# Fitting a helical minibinder to a greasy surface with charged edges

A protein surface that mixes hydrocarbon with charge poses an awkward chemical problem. Leucines and phenylalanines favor nonpolar partners that shield them from water, while nearby lysines, arginines and carboxylates need to stay wet or find a polar partner. A binder has to satisfy both within a few turns of helix.

Our example is a tetratricopeptide repeat protein 21A/21B C-terminal ARM domain-containing protein from Strongyloidea, possibly just one domain of it, paired with a 92-residue minibinder. All structures and binding outcomes here are computational estimates, and none has been measured.

Target sequence: MGVKDLTIFQSSIKAFEFLGYLREREQKFNDAAANYDDAWKLSRMRNPSIGYKLAYNLLKCKRLFDCIEVCHHVLKLYPTYPKIKKEIMDKARLSIRS

Starting binder: PSLRERRQLKVIRKIKKFLAKAARQLKEILRKATDPELANLTRMTIKIANQASDHMTKVGLNYSEDELKKILQTLKDIFTQKIKDQEKELAK

The two are predicted to dock like this:
């Protein structure tokens, strides 16, 4: 992949992330998750901020196993990433057990 | 509408006008694209522009005037760069 391909991916990442934000503001959490998922995969699952936003929206639309998987992936690369364990992953685990 | 709502609507109209212009430019790129990957990326970008415009129609008044101005600048930064990138790819 040349420099042009990387640039196209970067601008697409930002566009999907922004649309995810707009859908989140509409409280359409499944739609937001779909857009953040596109941004997440384009970032090669290495951007923890996008991973957090994806996991949050997966939690809100009750896609709990997907939420936990994303949280694990973020924490594998960034073990101390703020808030994702307590505010997202633990809540998803409790929702599964209830 | 109130004076506050008129100011918000003015910025919302600027956002929608910019997105319409961006979509027209992207449609021209799409018309010329022979590479299926570039065509698909361009269609996705047009869809994003249309969805952002629809968002502003539905809930734009929920943002302050200042927030709307920041959204306009963010959209300009995103779409100007994407159009530049896709025109560069088209030229190959």

The binder begins with its second and third helices against the target. On helix 2, Leu41, Met44, Ile48 and Gln51 cover the target's Ile8, Ala15, Phe16 and Leu19. On helix 3, Thr74, Leu75 and Ile78 gather around the target's Phe18, while Lys82 and Asp85 hydrogen-bond to the target's Ser11.

Each variant makes one or more swaps in the parent, the best design so far, and is judged against it.

## Polar contacts along the two helices

Gln51Asn/Asp85Ser is predicted to destabilize the complex. In the parent, Gln51 rests on the target's Leu19, and Asp85 touches the target's Thr7 while bonding to Ser11. Both replacements are shorter and may not reach their partners. The variant has no reliable docked position, however, and the effects of the two swaps cannot be separated.

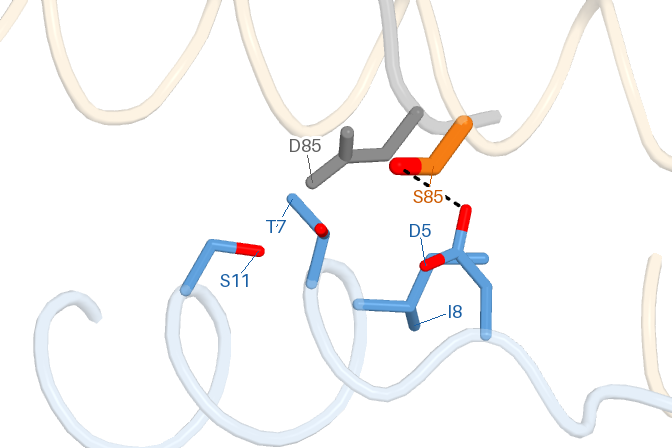
Asp85Ser near the target's Asp5, Thr7, Ile8 and Ser11, with the old side chain in gray, the new one in orange and target residues in blue. Dashes in these pictures mark polar contacts in a single prediction; the discussion ignores those that don't recur across predictions.

## Around the target's Glu26

His55Phe is predicted to destabilize the complex severely. The binder's histidine lies against the target's Leu22 and Glu26 and hydrogen-bonds to the glutamate. Phenylalanine offers a ring without polar atoms, and the model can no longer place the binder with confidence. This parent may depend on the bond to hold its position.

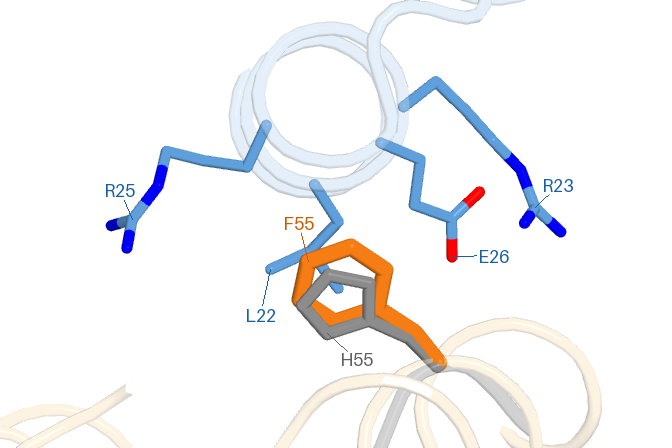
His55Phe by the target's Leu22, Arg23, Arg25 and Glu26, with the variant laid onto the parent's pose.

With Val59Tyr/Lys70Glu, the complex is predicted to become far more stable. Val59 on helix 2 only grazes the target's Glu26, whereas the longer tyrosine packs against it. Position 70 on helix 3 has no lasting target contact as either residue. Elsewhere, the binder's Gln51 gains a hydrogen bond to the target's Arg23, and Ile48 slips off the target's Phe16 and Leu19. Tyrosine's reach is a plausible explanation, though the charge reversal could contribute too. This variant becomes the parent.

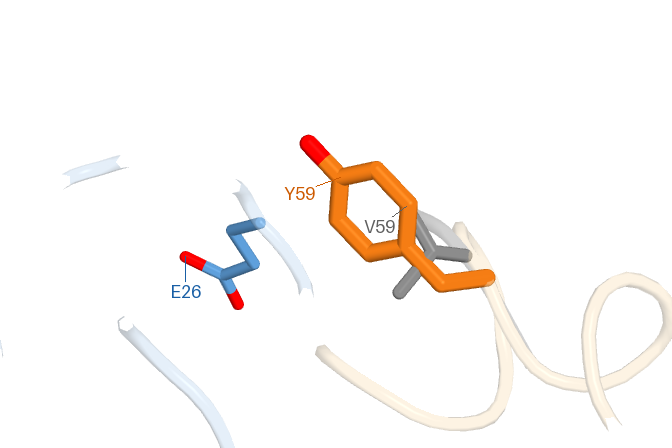
Val59Tyr beside the target's Glu26.

Made in this new parent, His55Phe is again predicted to destabilize the complex sharply. His55 still contacts the target's Leu22 and bonds to Glu26, and without it no convincing arrangement emerges. Evidently the neighboring Tyr59 is not enough to compensate.

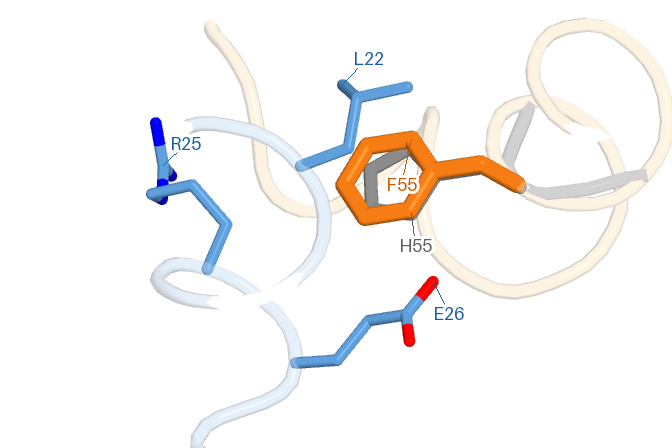
His55Phe superimposed on the parent's pose, with the target's Leu22, Arg25 and Glu26.

## The central phenylalanines and serines

Met44Tyr/Leu75Tyr brings a large predicted destabilization. The binder's Met44 and Leu75 sit on the target's Phe16 and Phe18, respectively. Pairing rings with rings can sound attractive, but tyrosine is bulkier and carries a hydroxyl that needs water or a partner. Either swap might crowd the interface, though the docking is too uncertain to show it.

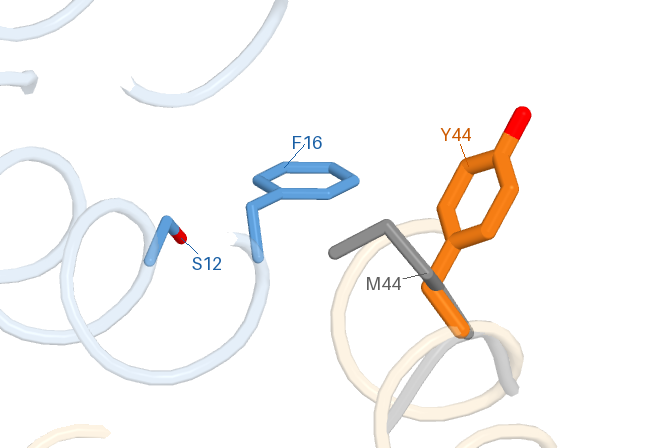
Met44Tyr near the target's Ser12 and Phe16, with the variant overlaid on the parent's pose.

Ala52Glu/Lys82Leu is predicted to leave the complex much less stable. The binder's Ala52 hardly reaches the target's Leu22, while Glu52 forms a salt bridge with the target's Arg25. Leu82 gives up lysine's hydrogen bonds to the target's Ser11 and Ser12 and packs against Ser11, Lys14 and Ala15. The binder also shifts, pulling Gln51, His55 and Tyr59 out of their packing on the target's Leu19, Leu22 and Glu26, and bringing its Glu37 close to the target's like-charged Asp5. The new contacts seem to cost more than they repay.

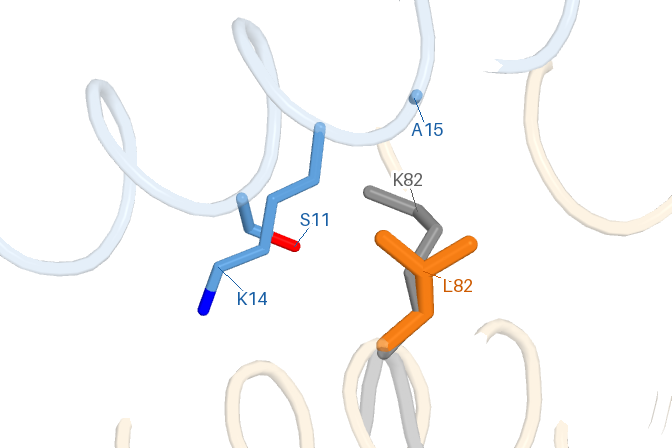
Lys82Leu with the target's Ser11, Lys14 and Ala15, the old binder laid onto the new pose.

## The two ends of the interface

A steep loss of stability is predicted for Tyr59Arg/Glu89Arg. The parent's Tyr59 leans on the target's Glu26, and at the opposite end its Glu89 touches the target's Val3. Arg59 could in principle pair with the glutamate, but the variant finds no dependable binding position. Losing the ring may hurt, as may adding positive charge near the target's Lys4.

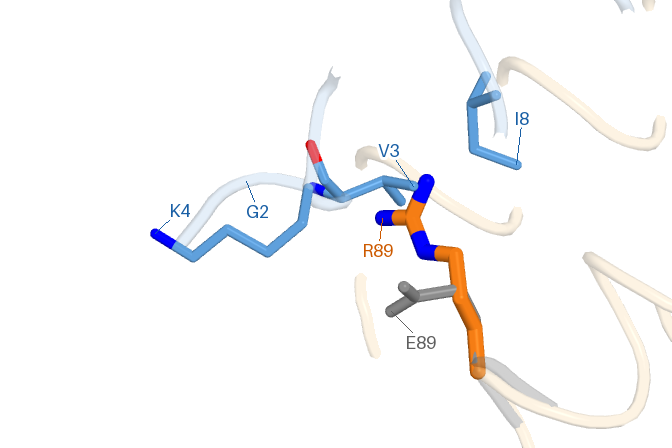
Glu89Arg near the target's Gly2, Val3, Lys4 and Ile8, with the variant placed on the parent's pose.

Asp85His leaves predicted stability about where it was. The binder trades aspartate's hydrogen bond to the target's Ser11 for histidine packing on the target's Ile8. Small gains and losses run along helix 2, where Ile48 recovers the target's Leu19 but Leu41 and Met44 lose Ile8 and Phe16. The bond from position 85 appears replaceable, and the parent keeps its aspartate.

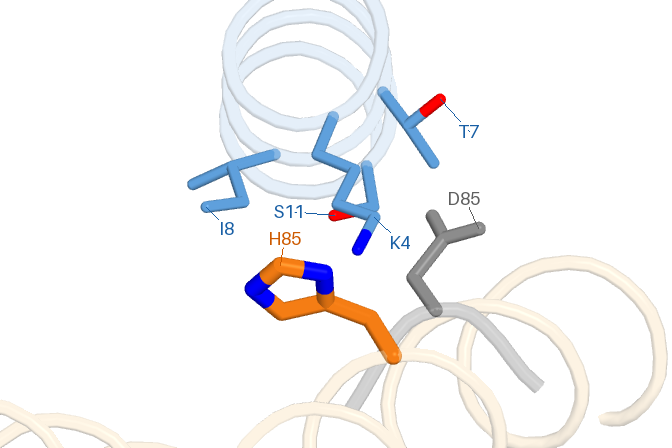
Asp85His among the target's Lys4, Thr7, Ile8 and Ser11.

Glu37Ile/His55Lys is predicted to destabilize the complex heavily. The binder's Glu37 only brushes the target's Met1 and Val3, so the more substantial contacts at stake are those of His55 with the target's Leu22 and Glu26. Lysine complements the glutamate's charge but lacks a flat ring for packing. That is a possible cause, although two swaps and an unresolved placement leave it open.

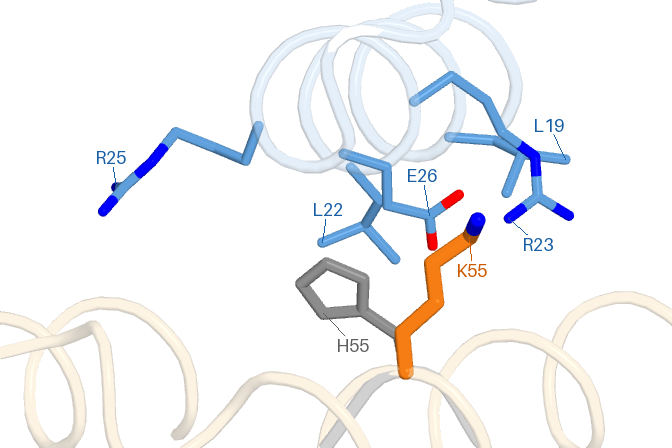
His55Lys set onto the parent's pose, with the target's Leu19, Leu22, Arg23, Arg25 and Glu26.

## Facing the target's first helix

Lys82Gly/Glu87Arg is predicted to stabilize the complex greatly. Gly82 lacks the side chain that bonded to the target's Ser11 and Ser12, and only skims Ser11. Neither residue at binder position 87 makes a steady target contact. The gains lie elsewhere: the binder's Asp35 forms a salt bridge with the target's Lys4, Met44 reaches the target's Asp38, and Thr45 takes over bonding to Ser12. Meanwhile the binder's Gln51, His55 and Asp85 lose their hydrogen bonds to Arg23, Glu26 and Ser11.

Removing bulk at position 82 may let the helices settle differently, which would also fit the earlier result with leucine. Arg87 could matter as well, and both swaps pass into the new parent.

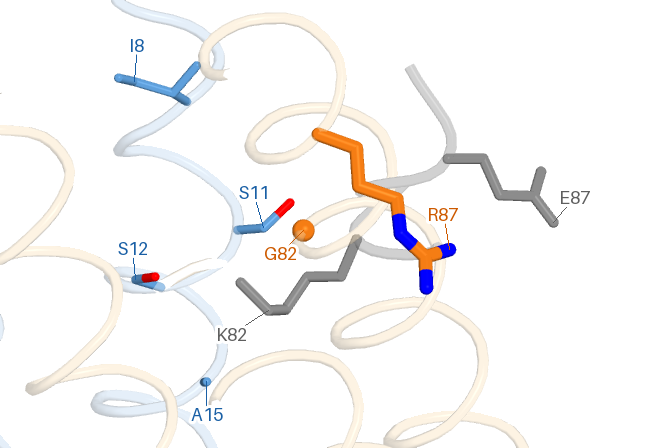
Lys82Gly/Glu87Arg, with the target's Ile8, Ser11, Ser12 and Ala15.

On its own, Glu37Ile makes little difference to predicted stability. In this parent, Glu37 packs on the target's Lys4 and Phe9 and forms a salt bridge with the lysine. Isoleucine keeps only Phe9. The new contacts of the binder's Asp35, Met44 and Thr45 disappear, while Gln51 and His55 recover their hydrogen bonds. The exchange seems to balance out, and the parent stays.

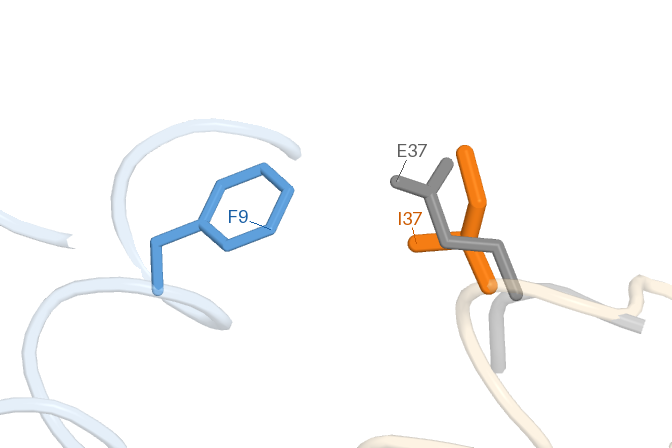
Glu37Ile against the target's Phe9, with the old binder laid onto the new pose.

Leu41Tyr is predicted to destabilize the complex. The binder's leucine packs on the target's Ile8 and Phe9, and tyrosine keeps both while reaching the target's Leu42. The contacts alone do not explain the loss, though a rigid ring with a hydroxyl may fit this greasy spot less comfortably.

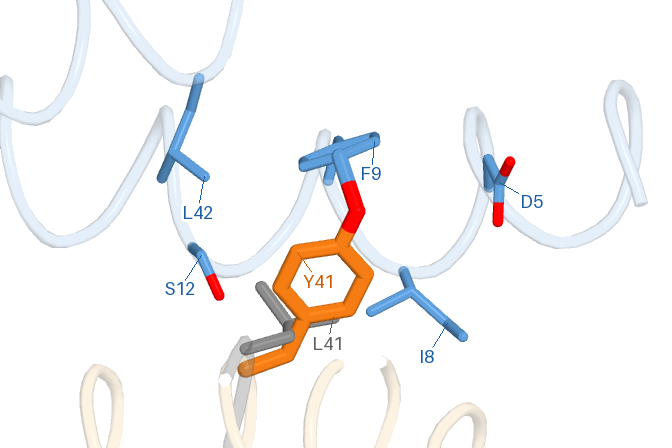
Leu41Tyr amid the target's Asp5, Ile8, Phe9, Ser12 and Leu42.

For Glu37Tyr/Asp85His, the prediction is a less stable complex. Tyr37 keeps the target's Phe9 but gives up Lys4, and binder position 85 moves from the target's Ile8 to Thr7. The binder shifts, regaining the Gln51 and His55 hydrogen bonds but breaking salt bridges from Asp35 to the target's Lys4 and from Lys47 to the target's Asp38. Since His85 was tolerated earlier, Tyr37's bulk is a suspect, but that comparison involves a different parent.

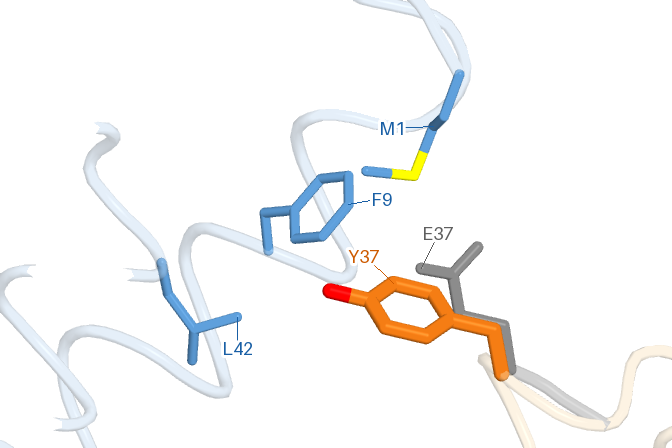
Glu37Tyr with the target's Met1, Phe9 and Leu42, the old binder overlaid on the new pose.

## The patch around the target's Leu22

In the current parent, His55Phe is predicted to stabilize the complex. His55 now packs on the target's Leu19, Leu22, Arg23 and Glu26 without hydrogen-bonding to the glutamate. Phenylalanine keeps all these neighbors, although the binder's Ile71 loses touch with Leu22. With no bond left to sacrifice, a greasier ring probably suits the leucines and the hydrocarbon stems of the charged residues. The same swap can thus have opposite effects in different surroundings. Phe55 joins the parent.

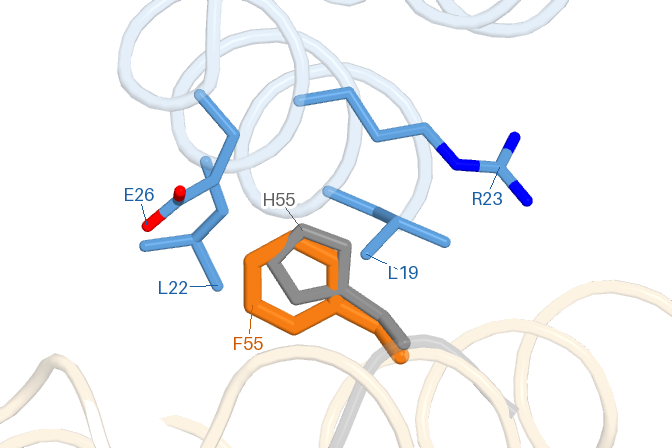
His55Phe among the target's Leu19, Leu22, Arg23 and Glu26.

Tyr63Asn is predicted to be roughly neutral. From the loop between helices 2 and 3, the binder's tyrosine covers the target's Leu22, Arg25 and Glu26 and bonds to Glu26. Asparagine replaces all this with a hydrogen bond to Arg25, suggesting that this edge accepts different solutions. Tyr63 is retained.

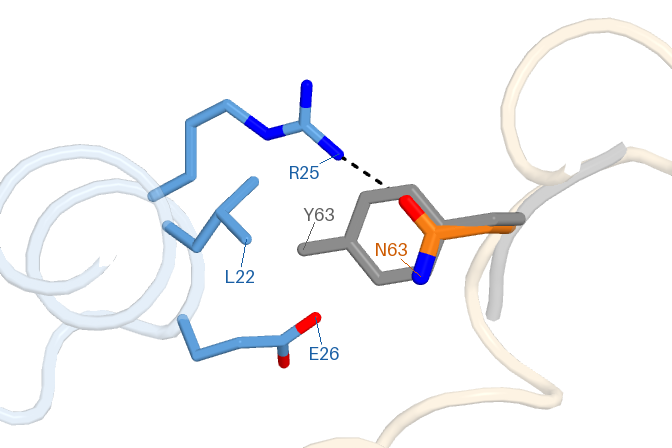
Tyr63Asn next to the target's Leu22, Arg25 and Glu26.

## Over the target's Ala15

Ile48Val/Ile78Val produces no clear change in predicted stability. Each binder side chain loses one carbon. Val48 still meets the target's Ala15, Phe16 and Leu19, while Val78 keeps Ala15 and lets go of the target's Lys14. The binder's Phe79 gains contact with Ala15, and Leu41 and Gln51 add packing, perhaps offsetting lost contacts with the target's Lys4. The parent keeps both isoleucines.

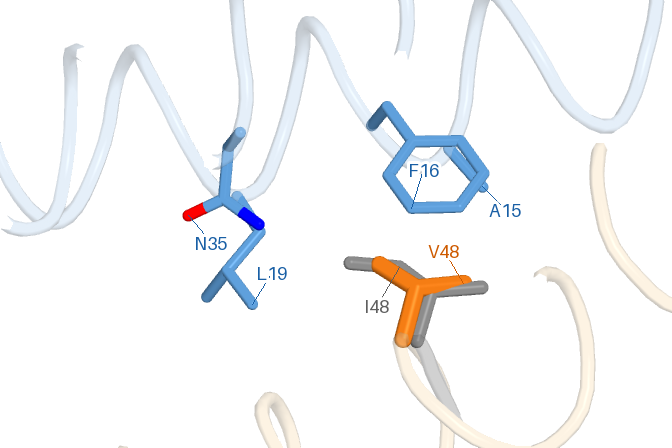
Ile48Val with the target's Ala15, Phe16, Leu19 and Asn35.

Ile78Lys is predicted to destabilize the complex drastically. The binder's isoleucine packs on the target's Lys14 and Ala15, and with lysine there the model finds no trustworthy fit. Given that valine was tolerated, the likely trouble is a long, positively charged side chain entering a nonpolar contact beside another lysine.

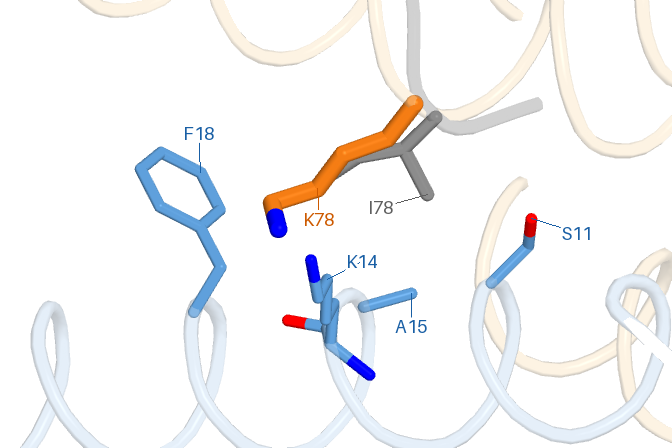
Ile78Lys near the target's Ser11, Lys14, Ala15 and Phe18.

## What this target wants from a binder

The best design overall carries His55Phe/Val59Tyr/Lys70Glu/Lys82Gly/Glu87Arg. Its interface is modelled with confidence, and the complex is predicted to be far more stable than the starting one.

Final binder: PSLRERRQLKVIRKIKKFLAKAARQLKEILRKATDPELANLTRMTIKIANQASDFMTKYGLNYSEDELKEILQTLKDIFTQGIKDQRKELAK

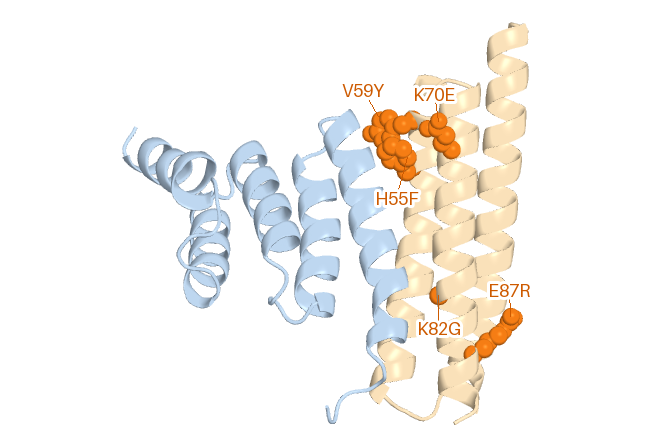
The final complex, with the target in pale blue, the binder in pale orange and side chains that differ from the start as orange spheres.

The predictions favor a mostly aliphatic center. The binder's Leu41 covers the target's Ile8 and Phe9, Met44 and Ile48 cover Phe16, and Ile71, Thr74 and Leu75 surround Phe18. Positions 48 and 78, over the target's Ala15, accept isoleucine or valine.

Toward the target's Leu22 and Glu26, the favored designs have rings at binder positions 55 and 59, with phenylalanine preferred at 55 only in the setting where histidine has lost its hydrogen bond. Opposite the target's Ser11, they have glycine at 82, though its benefit, like Tyr59's, appears only alongside a second swap.

Polar partners line the edges: the binder's Asp35 and Glu89 pair with the target's Lys4, Lys47 with Asp38, Glu67 with Arg25, and Thr45 with Ser12. Binder positions 37, 63 and 85 each tolerate some change.

The predictions argue against positive charge at binder position 78, tyrosine at 41 or at 44 and 75 together, and new contacts that come at the price of shifting the binder off its existing packing.